Editing a nanobody against a helix-and-loop surface of an ATPase

The nanobody in this study covered a patch of an ATPase made of two helical stretches and nearby loops, where charged side chains lay among small and hydrophobic ones. All structures and effects on binding described here came from computation, and none was measured.

The target, possibly a single domain of the protein: MKIINTLFILSIITGSYSLQAQVVEDTLLVKGVCKMCKERIETAAYIKGVKFASWNNETDELSIAYREDKTSREEIQESLLKAGHNVGDTKPTDEAYNSLPGCCRYDEVDKH

The starting nanobody, 124 residues long: QVQLQQSGGGLVQAGGSLRLSCAASGRTSGTYAMGWFRQAPGKEREFVGGINGVSGYTTYADSVRGRFTISRDDAKATVYLQMNSLKPEDTAVYYCATAKVIPTDDDDKLYAIWGQGTQVTVSS

Predicted complex (target, then binder):
């Protein structure tokens, strides 16, 4: 095996350079109101590749961990916005917001 | 316990379309993620796509992206797989599945409840 194409092996390795599954940890600000929002937000965050999602209803912080080879912060944010929850400075569509259960409509009810 | 009843499928010429349905019945205590898988003769079961139960965010395998669309009708507790531009390579038994605890993933071992399967045959 001493002379079998170090260049060929390097080409394969180069193509596979980032194949190691790397879990990225991050925090998003996700608007919500109550315990029902916690379940809703965490479920919406759990898309393909997400390993951990925990929302704090006092701080609006959503802690996430995800496989960067399977998903991204941007895809997780898109799922949350489709669920009707504001993420950082990004607002959901009016249609998505109006799909929220009444107890989750953070523009209309106070935290509790 | 949730049960999944599949319908649709059949024989279609290449380039044609089919829509598969997966209806959930029984007690549902939350929103379940739904996955679609397929298994061709002599091959391992593979992920086709999935939908987040809360947001409706969809994910697809590369081999079907742009041709297949997952949608849902919450009033009917039904998830659909719209298959367009069908190829002979899409011939398989298609399964819907749901995870009770962990949402959508492409690992079929994470799914606890499976539909009965629906044959799709695409002729050239």
């Amino acid at each position: 095996m001493k002379i079998i194409n170090t260049l060929f092996i390097l080409s394969i390795i180069t193509g596979s350079y980032s194949l190691q599954a790397q879990v990225v940890e991050d925090t998003l600000l996700v608007k919500g109101v109550c315990k029902m929002c916690k379940e809703r937000i965490e479920t919406a965050a759990y898309i393909k590749g997400v390993k951990f999602a925990s929302w704090n209803n006092e701080t609006d912080e959503l802690s996430i961990a995800y496989r960067e080879d399977k998903t991204s912060r941007e895809e997780i944010q898109e799922s949350l916005l489709k669920a009707g929850h504001n993420v950082g400075d990004t607002k959901p569509t009016d249609e998505a917001y109006n799909s929220l259960p009444g107890c989750c409509r953070y523009d209309e009810v106070d935290k509790h | 316990q949730v049960q999944l009843q599949q319908s649709g499928g059949g024989l279609v010429q290449a380039g044609g379309s089919l829509r598969l349905s997966c209806a959930a019945s029984g007690r549902t205590s939350g929103t379940y993620a739904m996955g679609w898988f397929r298994q061709a003769p002599g091959k391992e079961r593979e992920f086709v796509g999935g939908i987040n139960g809360v947001s409706g965010y969809t994910t697809y395998a590369d081999s079907v992206r742009g041709r297949f669309t997952i949608s849902r009708d919450d009033a009917k507790a039904t998830v659909y797989l719209q298959m367009n531009s069908l190829k002979p390579e899409d011939t398989a038994v298609y399964y819907c599945a749901t995870a009770k605890v962990i949402p959508t993933d492409d690992d079929d071992k994470l799914y606890a409840i499976w539909g009965q399967g629906t044959q799709v045959t695409v002729s050239s």

Residues are numbered sequentially along each chain, without an antibody numbering scheme. The starting binder used two of its three complementarity-determining loops. In CDR2, Asn52, Val54, Ser55, Tyr57 and Thr59 faced target residues from Arg40 to Lys48 and from Glu75 to Ala83. In CDR3, Pro103 through Asp106 met the target's Tyr46, Lys48, Lys51 and Lys70. Each variant was compared with its parent, meaning the best design up to that point.

The first edit, S55F, was predicted to destabilize the complex severely. In the parent, the binder's Ser55 hydrogen-bonded to target Ser79 and nestled against Ser79, Lys82 and Ala83. Phenylalanine has no hydroxyl for that bond, and its ring may have been too large to sit so near the helix. The variant could not be placed reliably on the target, so this explanation rests on the parent's contacts.

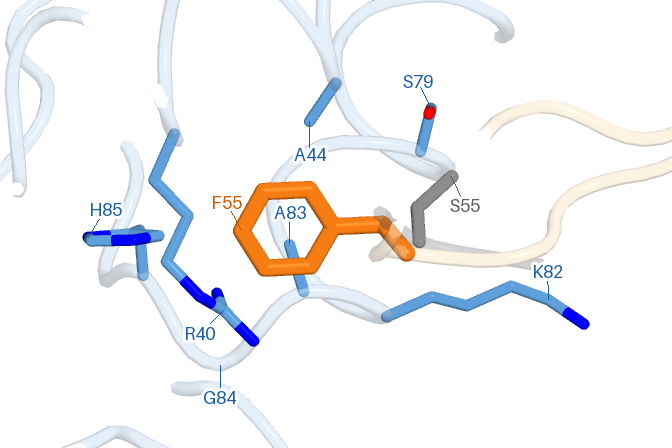
S55F laid onto the parent's pose near target Ser79, Lys82 and Ala83, with the old side chain gray, the new one orange and target residues blue. Dashes in these pictures mark polar contacts in a single prediction; the text goes by what most predictions agree on, which may be fewer bonds.

N52R was also expected to hurt binding greatly. The binder's Asn52 had made hydrogen bonds to the target backbone at Thr43, Ala44 and Tyr46, while the arginine version had no dependable binding geometry. Backbone groups have little freedom to move toward a new partner, so a short amide probably fitted where a long, charged side chain could not.

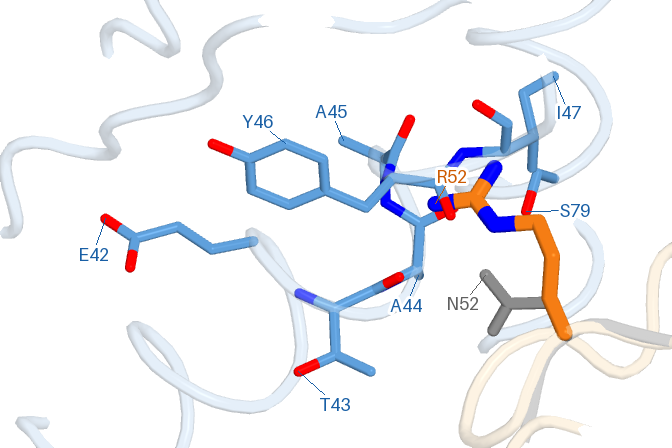
N52R overlaid on the parent's pose beside target Thr43, Ala44 and Tyr46.

For S55L, the prediction was a much less stable complex, and its arrangement was uncertain. Leucine is smaller than phenylalanine, but it likewise added bulk and removed the hydroxyl that had bonded to target Ser79. Either change could have been responsible.

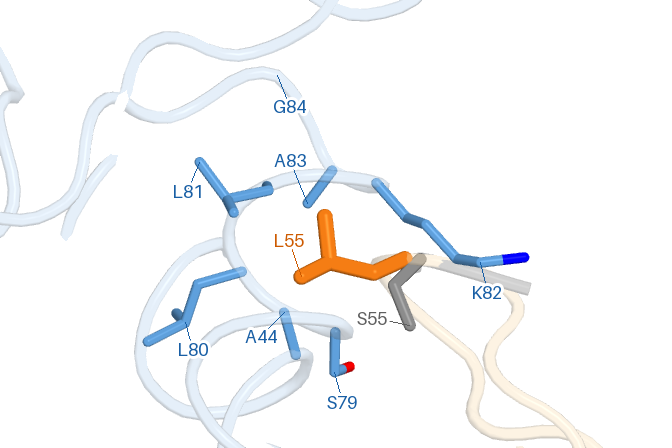
S55L set on the parent's pose, with target Ala44, Ser79, Lys82 and Ala83.

A variant combining S55A, Y57L and T104S was expected to hurt badly. The binder's Tyr57 had lain across target Ile47, Glu75, Glu78, Ser79 and Lys82 and hydrogen-bonded to Glu75, while its Thr104 had shared a backbone hydrogen bond with target Lys48. No trustworthy structure emerged. Losing two CDR2 hydroxyls at once was a plausible cause, but this variant could not separate the edits.

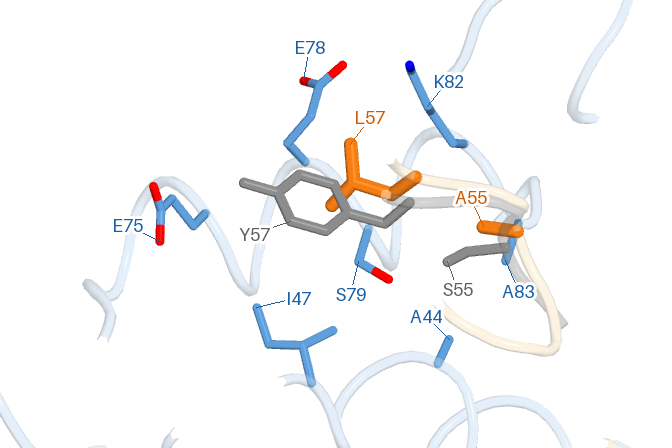
Y57L and S55A with target Ile47, Glu75, Ser79 and Lys82.

T104A left the predicted stability essentially unchanged, and the parent was retained. Alanine made the same hydrogen bond to target Lys48 that threonine had. That bond joined two backbones, which probably explains why the side chain could be trimmed at little cost.

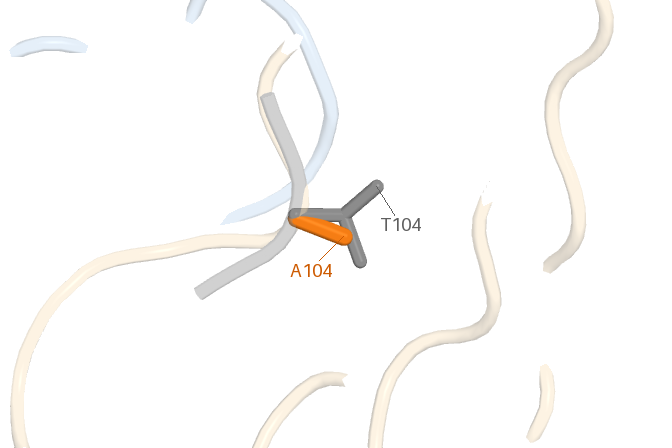
T104A, with no target residue near enough to be drawn.

Y57M was predicted to destabilize the complex. Methionine still touched target Ile47, Glu75 and Ser79, but it gave up tyrosine's contacts with Glu78 and Lys82 and the hydrogen bond to Glu75. A thin, flexible chain seemed only a partial substitute for a broad ring with a polar tip.

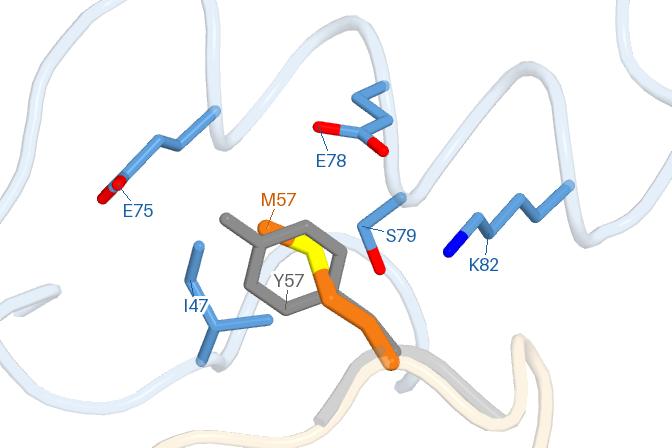
Y57M among target Ile47, Glu75, Glu78, Ser79 and Lys82.

A large loss of predicted stability followed from S55R. No reliable contacts could be assigned to the arginine, which may have crowded the helix or been repelled by target Lys82. Aromatic, aliphatic and charged replacements had now fared alike, suggesting that excess size or the missing serine hydroxyl was the shared problem.

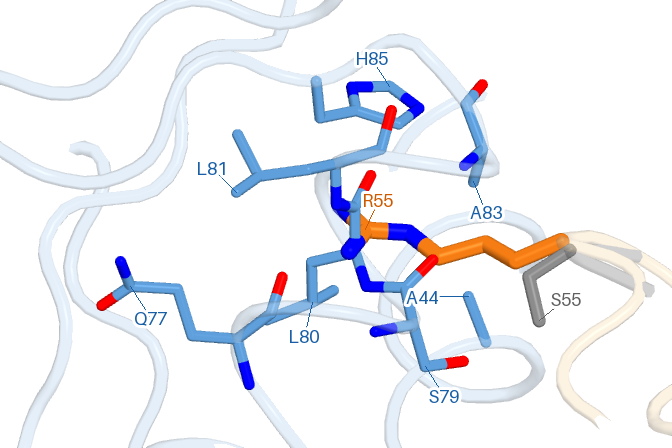
S55R laid onto the parent's pose near target Ala44, Ser79 and Ala83.

The edit V54P was expected to hurt considerably. The binder's Val54 had rested on target Arg40, Thr43 and Ala44, and with proline the binding arrangement became unclear. Proline is similar in size to valine, but it restricts the backbone and lacks an amide hydrogen, so it may have distorted the CDR2 turn.

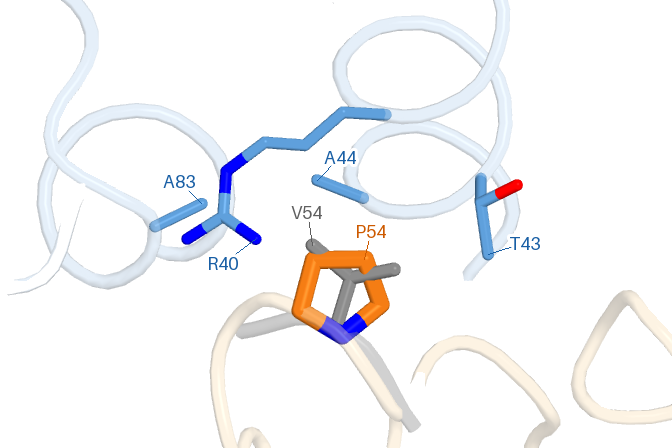
V54P beside target Arg40, Thr43, Ala44 and Ala83.

Together, V54R, Y57R and T104M were predicted to destabilize the complex sharply, leaving no convincing fit. Two binder side chains that had packed against the target became arginines, one near target Arg40 and the other near a mixture of glutamates and lysine. Poor packing or charge repulsion could have contributed, though no single edit could be blamed.

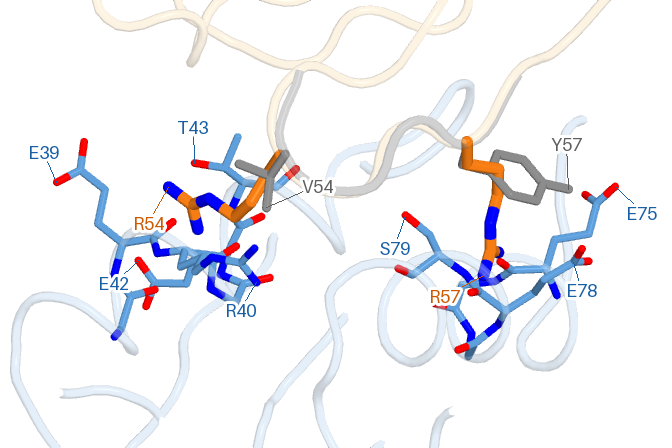
V54R and Y57R on the parent's pose, with target Arg40, Thr43, Glu75 and Glu78.

T59L was expected to do substantial harm to binding. The binder's Thr59 had touched only target Lys48, and the leucine variant could not be positioned with confidence. Leucine is larger and less polar, but that modest contact did not explain so large an effect.

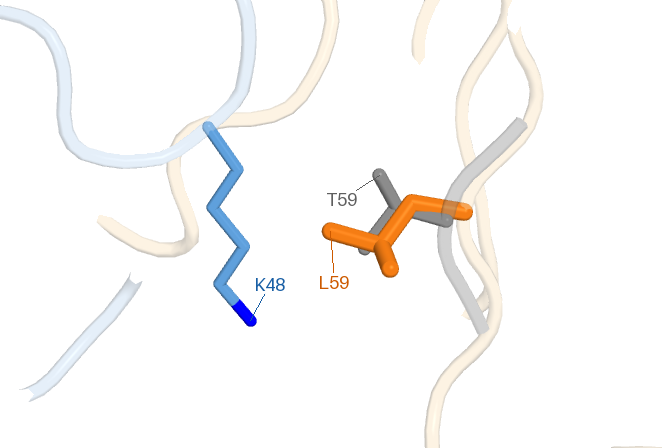
T59L next to target Lys48.

Made alone, Y57L was predicted to destabilize the complex. Leucine kept contact with target Ile47, Glu78, Ser79 and Lys82 but lost Glu75. The change also spread through the binder: Asn52 gained a contact with target Ile47, Ser55 no longer touched target Lys82 and Ala83, and Thr104 lost its backbone bond to target Lys48. The damage was milder than when S55A and T104S accompanied this edit, suggesting that at least one of those had added to it.

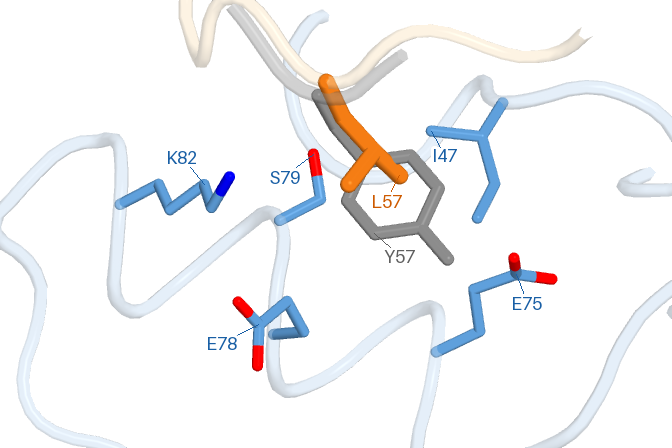
Y57L with target Ile47, Glu75, Glu78, Ser79 and Lys82.

The CDR3 edit D105Y was expected to help, and this variant became the parent. The binder's Asp105 had formed salt bridges with target Lys51 and Lys70, whereas the tyrosine found no lasting partner. The backbone bond from binder Thr104 to target Lys48 also disappeared. In CDR1, however, Tyr32 now hydrogen-bonded to target Glu39 and leaned on Thr43. The contacts at position 105 did not explain the gain. Exposed salt bridges often contribute little because water competes for the charges, and giving them up may have let the binder settle differently.

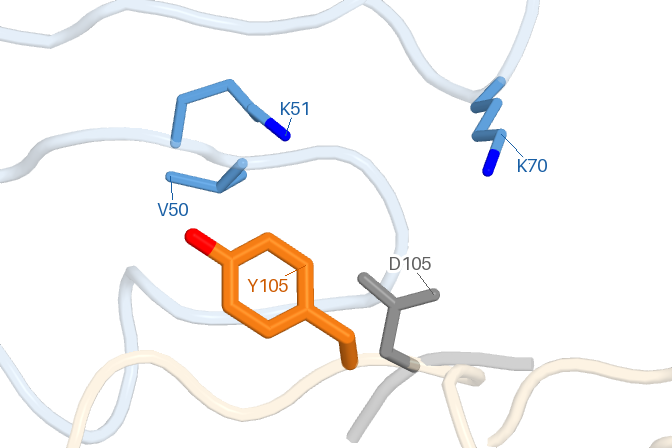
D105Y near target Val50, Lys51 and Lys70.

On the new parent, Y32F, N52L and I102L were jointly predicted to destabilize the complex a great deal. The first two edits removed groups that had hydrogen-bonded to target Glu39 and to the backbone of Thr43 and Tyr46. The third reshaped a side chain resting on target Tyr46. Lost polar contacts were a reasonable suspect, but with three edits and no credible structure the cause stayed open.

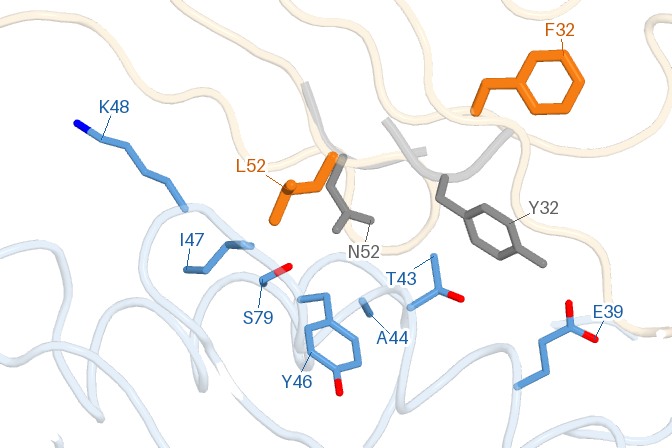
N52L and Y32F overlaid on the parent's pose, with target Glu39, Thr43 and Tyr46.

Y57N was expected to hurt severely. In this parent, the binder's Tyr57 covered target Ile47, Glu78 and Ser79 and bonded to Glu75, but asparagine reached only Ile47. Binder Ser55 also lost its packing against target Lys82 and Ala83, as did binder Asp106 against target Lys48. A new hydrogen bond from binder Tyr105 to the backbone of target Tyr46 evidently did not compensate. The small amide was probably too short to span this surface.

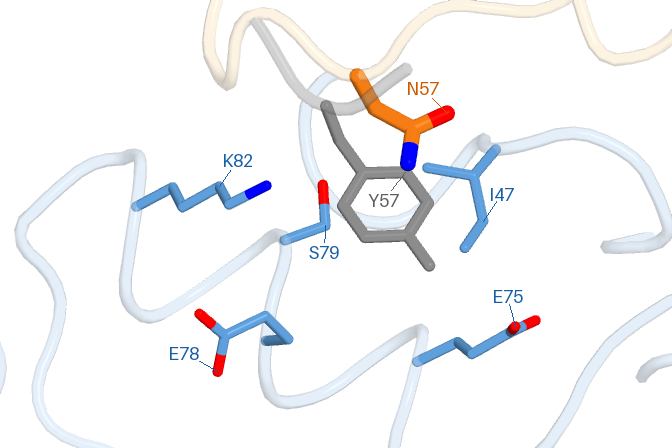
Y57N amid target Ile47, Glu75, Glu78, Ser79 and Lys82.

Y32K was predicted to stabilize the complex and was carried forward alongside D105Y. Lysine replaced tyrosine's hydrogen bond to target Glu39 with a salt bridge and preserved the contact with Thr43. It probably suited the site because its hydrocarbon stem could pack while its positive tip met the carboxylate. The binder's Tyr105 also gained a hydrogen bond to the backbone of target Tyr46.

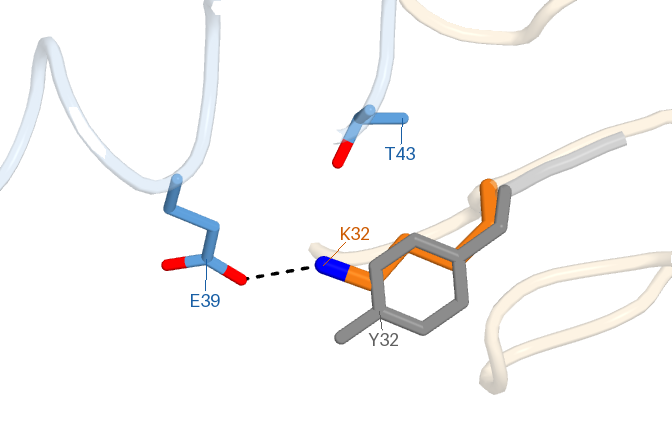
Y32K beside target Glu39 and Thr43.

With Y57D, the complex was predicted to be far less stable, and no well-defined fit was found. Aspartate removed the ring that had covered target Ile47, Glu78 and Ser79, and it brought a negative charge toward Glu75 and Glu78. Repulsion may have added to the loss of coverage seen with other replacements here.

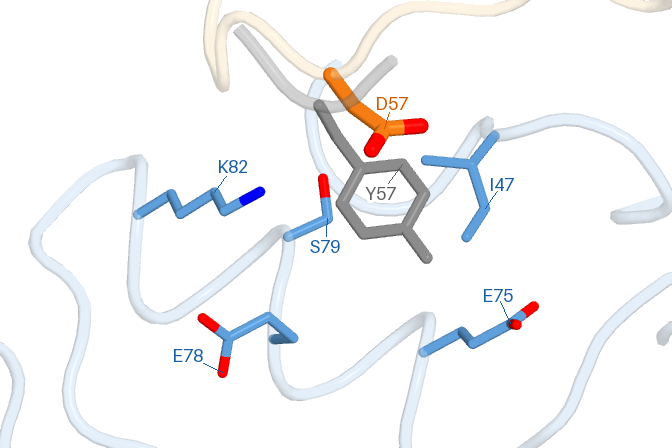
Y57D near target Ile47, Glu75, Glu78 and Ser79.

The combination of V54W, S55W and I102L was expected to hurt greatly. Its contacts could not be established, but two adjacent tryptophans were probably hard to accommodate where valine and serine had sat close to target Ala44 and Ala83. The effect of I102L, next to target Tyr46, could not be separated from theirs.

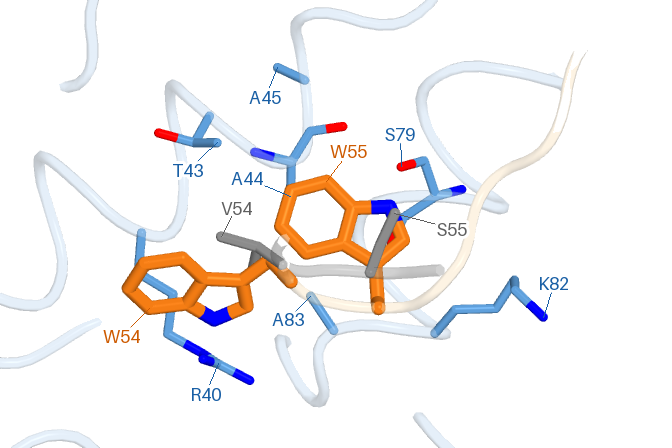
S55W and V54W set on the parent's pose, with target Arg40, Ala44, Ser79 and Ala83.

A variant carrying V101G, D106E and L110K was predicted to stabilize the complex, and all three edits were kept. In the parent, binder Asp106 formed a salt bridge with target Lys48, whereas the longer glutamate paired with target Lys70. Binder Pro103 also came to rest on target Tyr46. Positions 101 and 110 had no persistent contact with the target before or after. Longer reach or an altered CDR3 shape could have helped, but the gain could be credited only to the set.

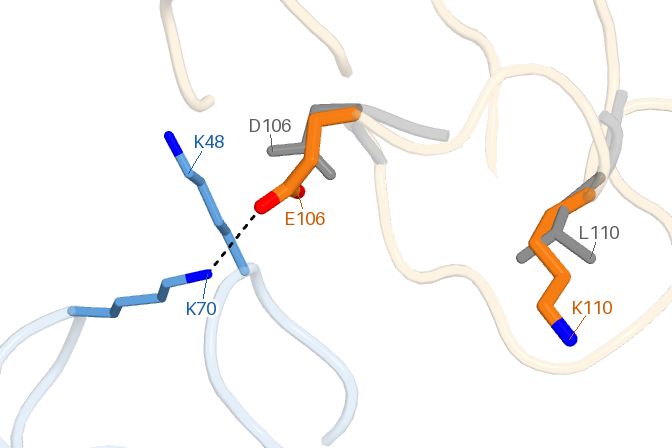
D106E and L110K with target Lys48 and Lys70.

That variant was the best overall. With Y32K, V101G, D105Y, D106E and L110K, it was predicted to form a far more stable complex than the starting design, and its interface was modelled with confidence.

The final sequence: QVQLQQSGGGLVQAGGSLRLSCAASGRTSGTKAMGWFRQAPGKEREFVGGINGVSGYTTYADSVRGRFTISRDDAKATVYLQMNSLKPEDTAVYYCATAKGIPTYEDDKKYAIWGQGTQVTVSS

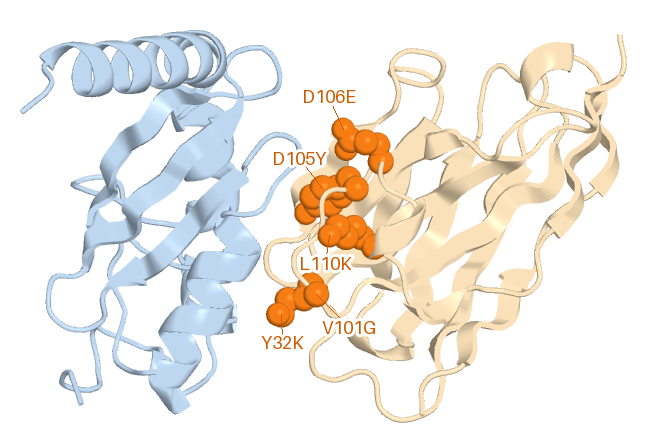
The whole final complex, with the target pale blue, the binder pale orange and side chains that differ from the start as orange spheres.

Against this target, the predictions favored keeping the binder's CDR2 intact. That meant a short amide at Asn52 for the target backbone at Thr43 and Tyr46, a compact hydrophobic Val54 against target Arg40, Thr43 and Ala44, and a small hydroxyl at Ser55 for target Ser79. It also meant the broad ring of Tyr57 across target Ile47, Glu78 and Ser79, and Thr59 beside target Lys48. The hydrogen bond from Tyr57 to target Glu75 was absent from the final model, so the ring's packing was its more consistent feature.

Around that core, the predictions favored a positive side chain at binder position 32 facing target Glu39, and tyrosine at 105, which in the final design lay against target Tyr46, Ile47 and Lys48 and bonded to the Tyr46 backbone. Binder Ile102 and Pro103 added nonpolar contact with target Tyr46, and Glu106 paired with target Lys70, although their separate contributions were untested. The changes to avoid, by these predictions, were arginine at 52, proline at 54, bulk at 55, a nonaromatic residue at 57, especially a short polar or acidic one, and leucine at 59.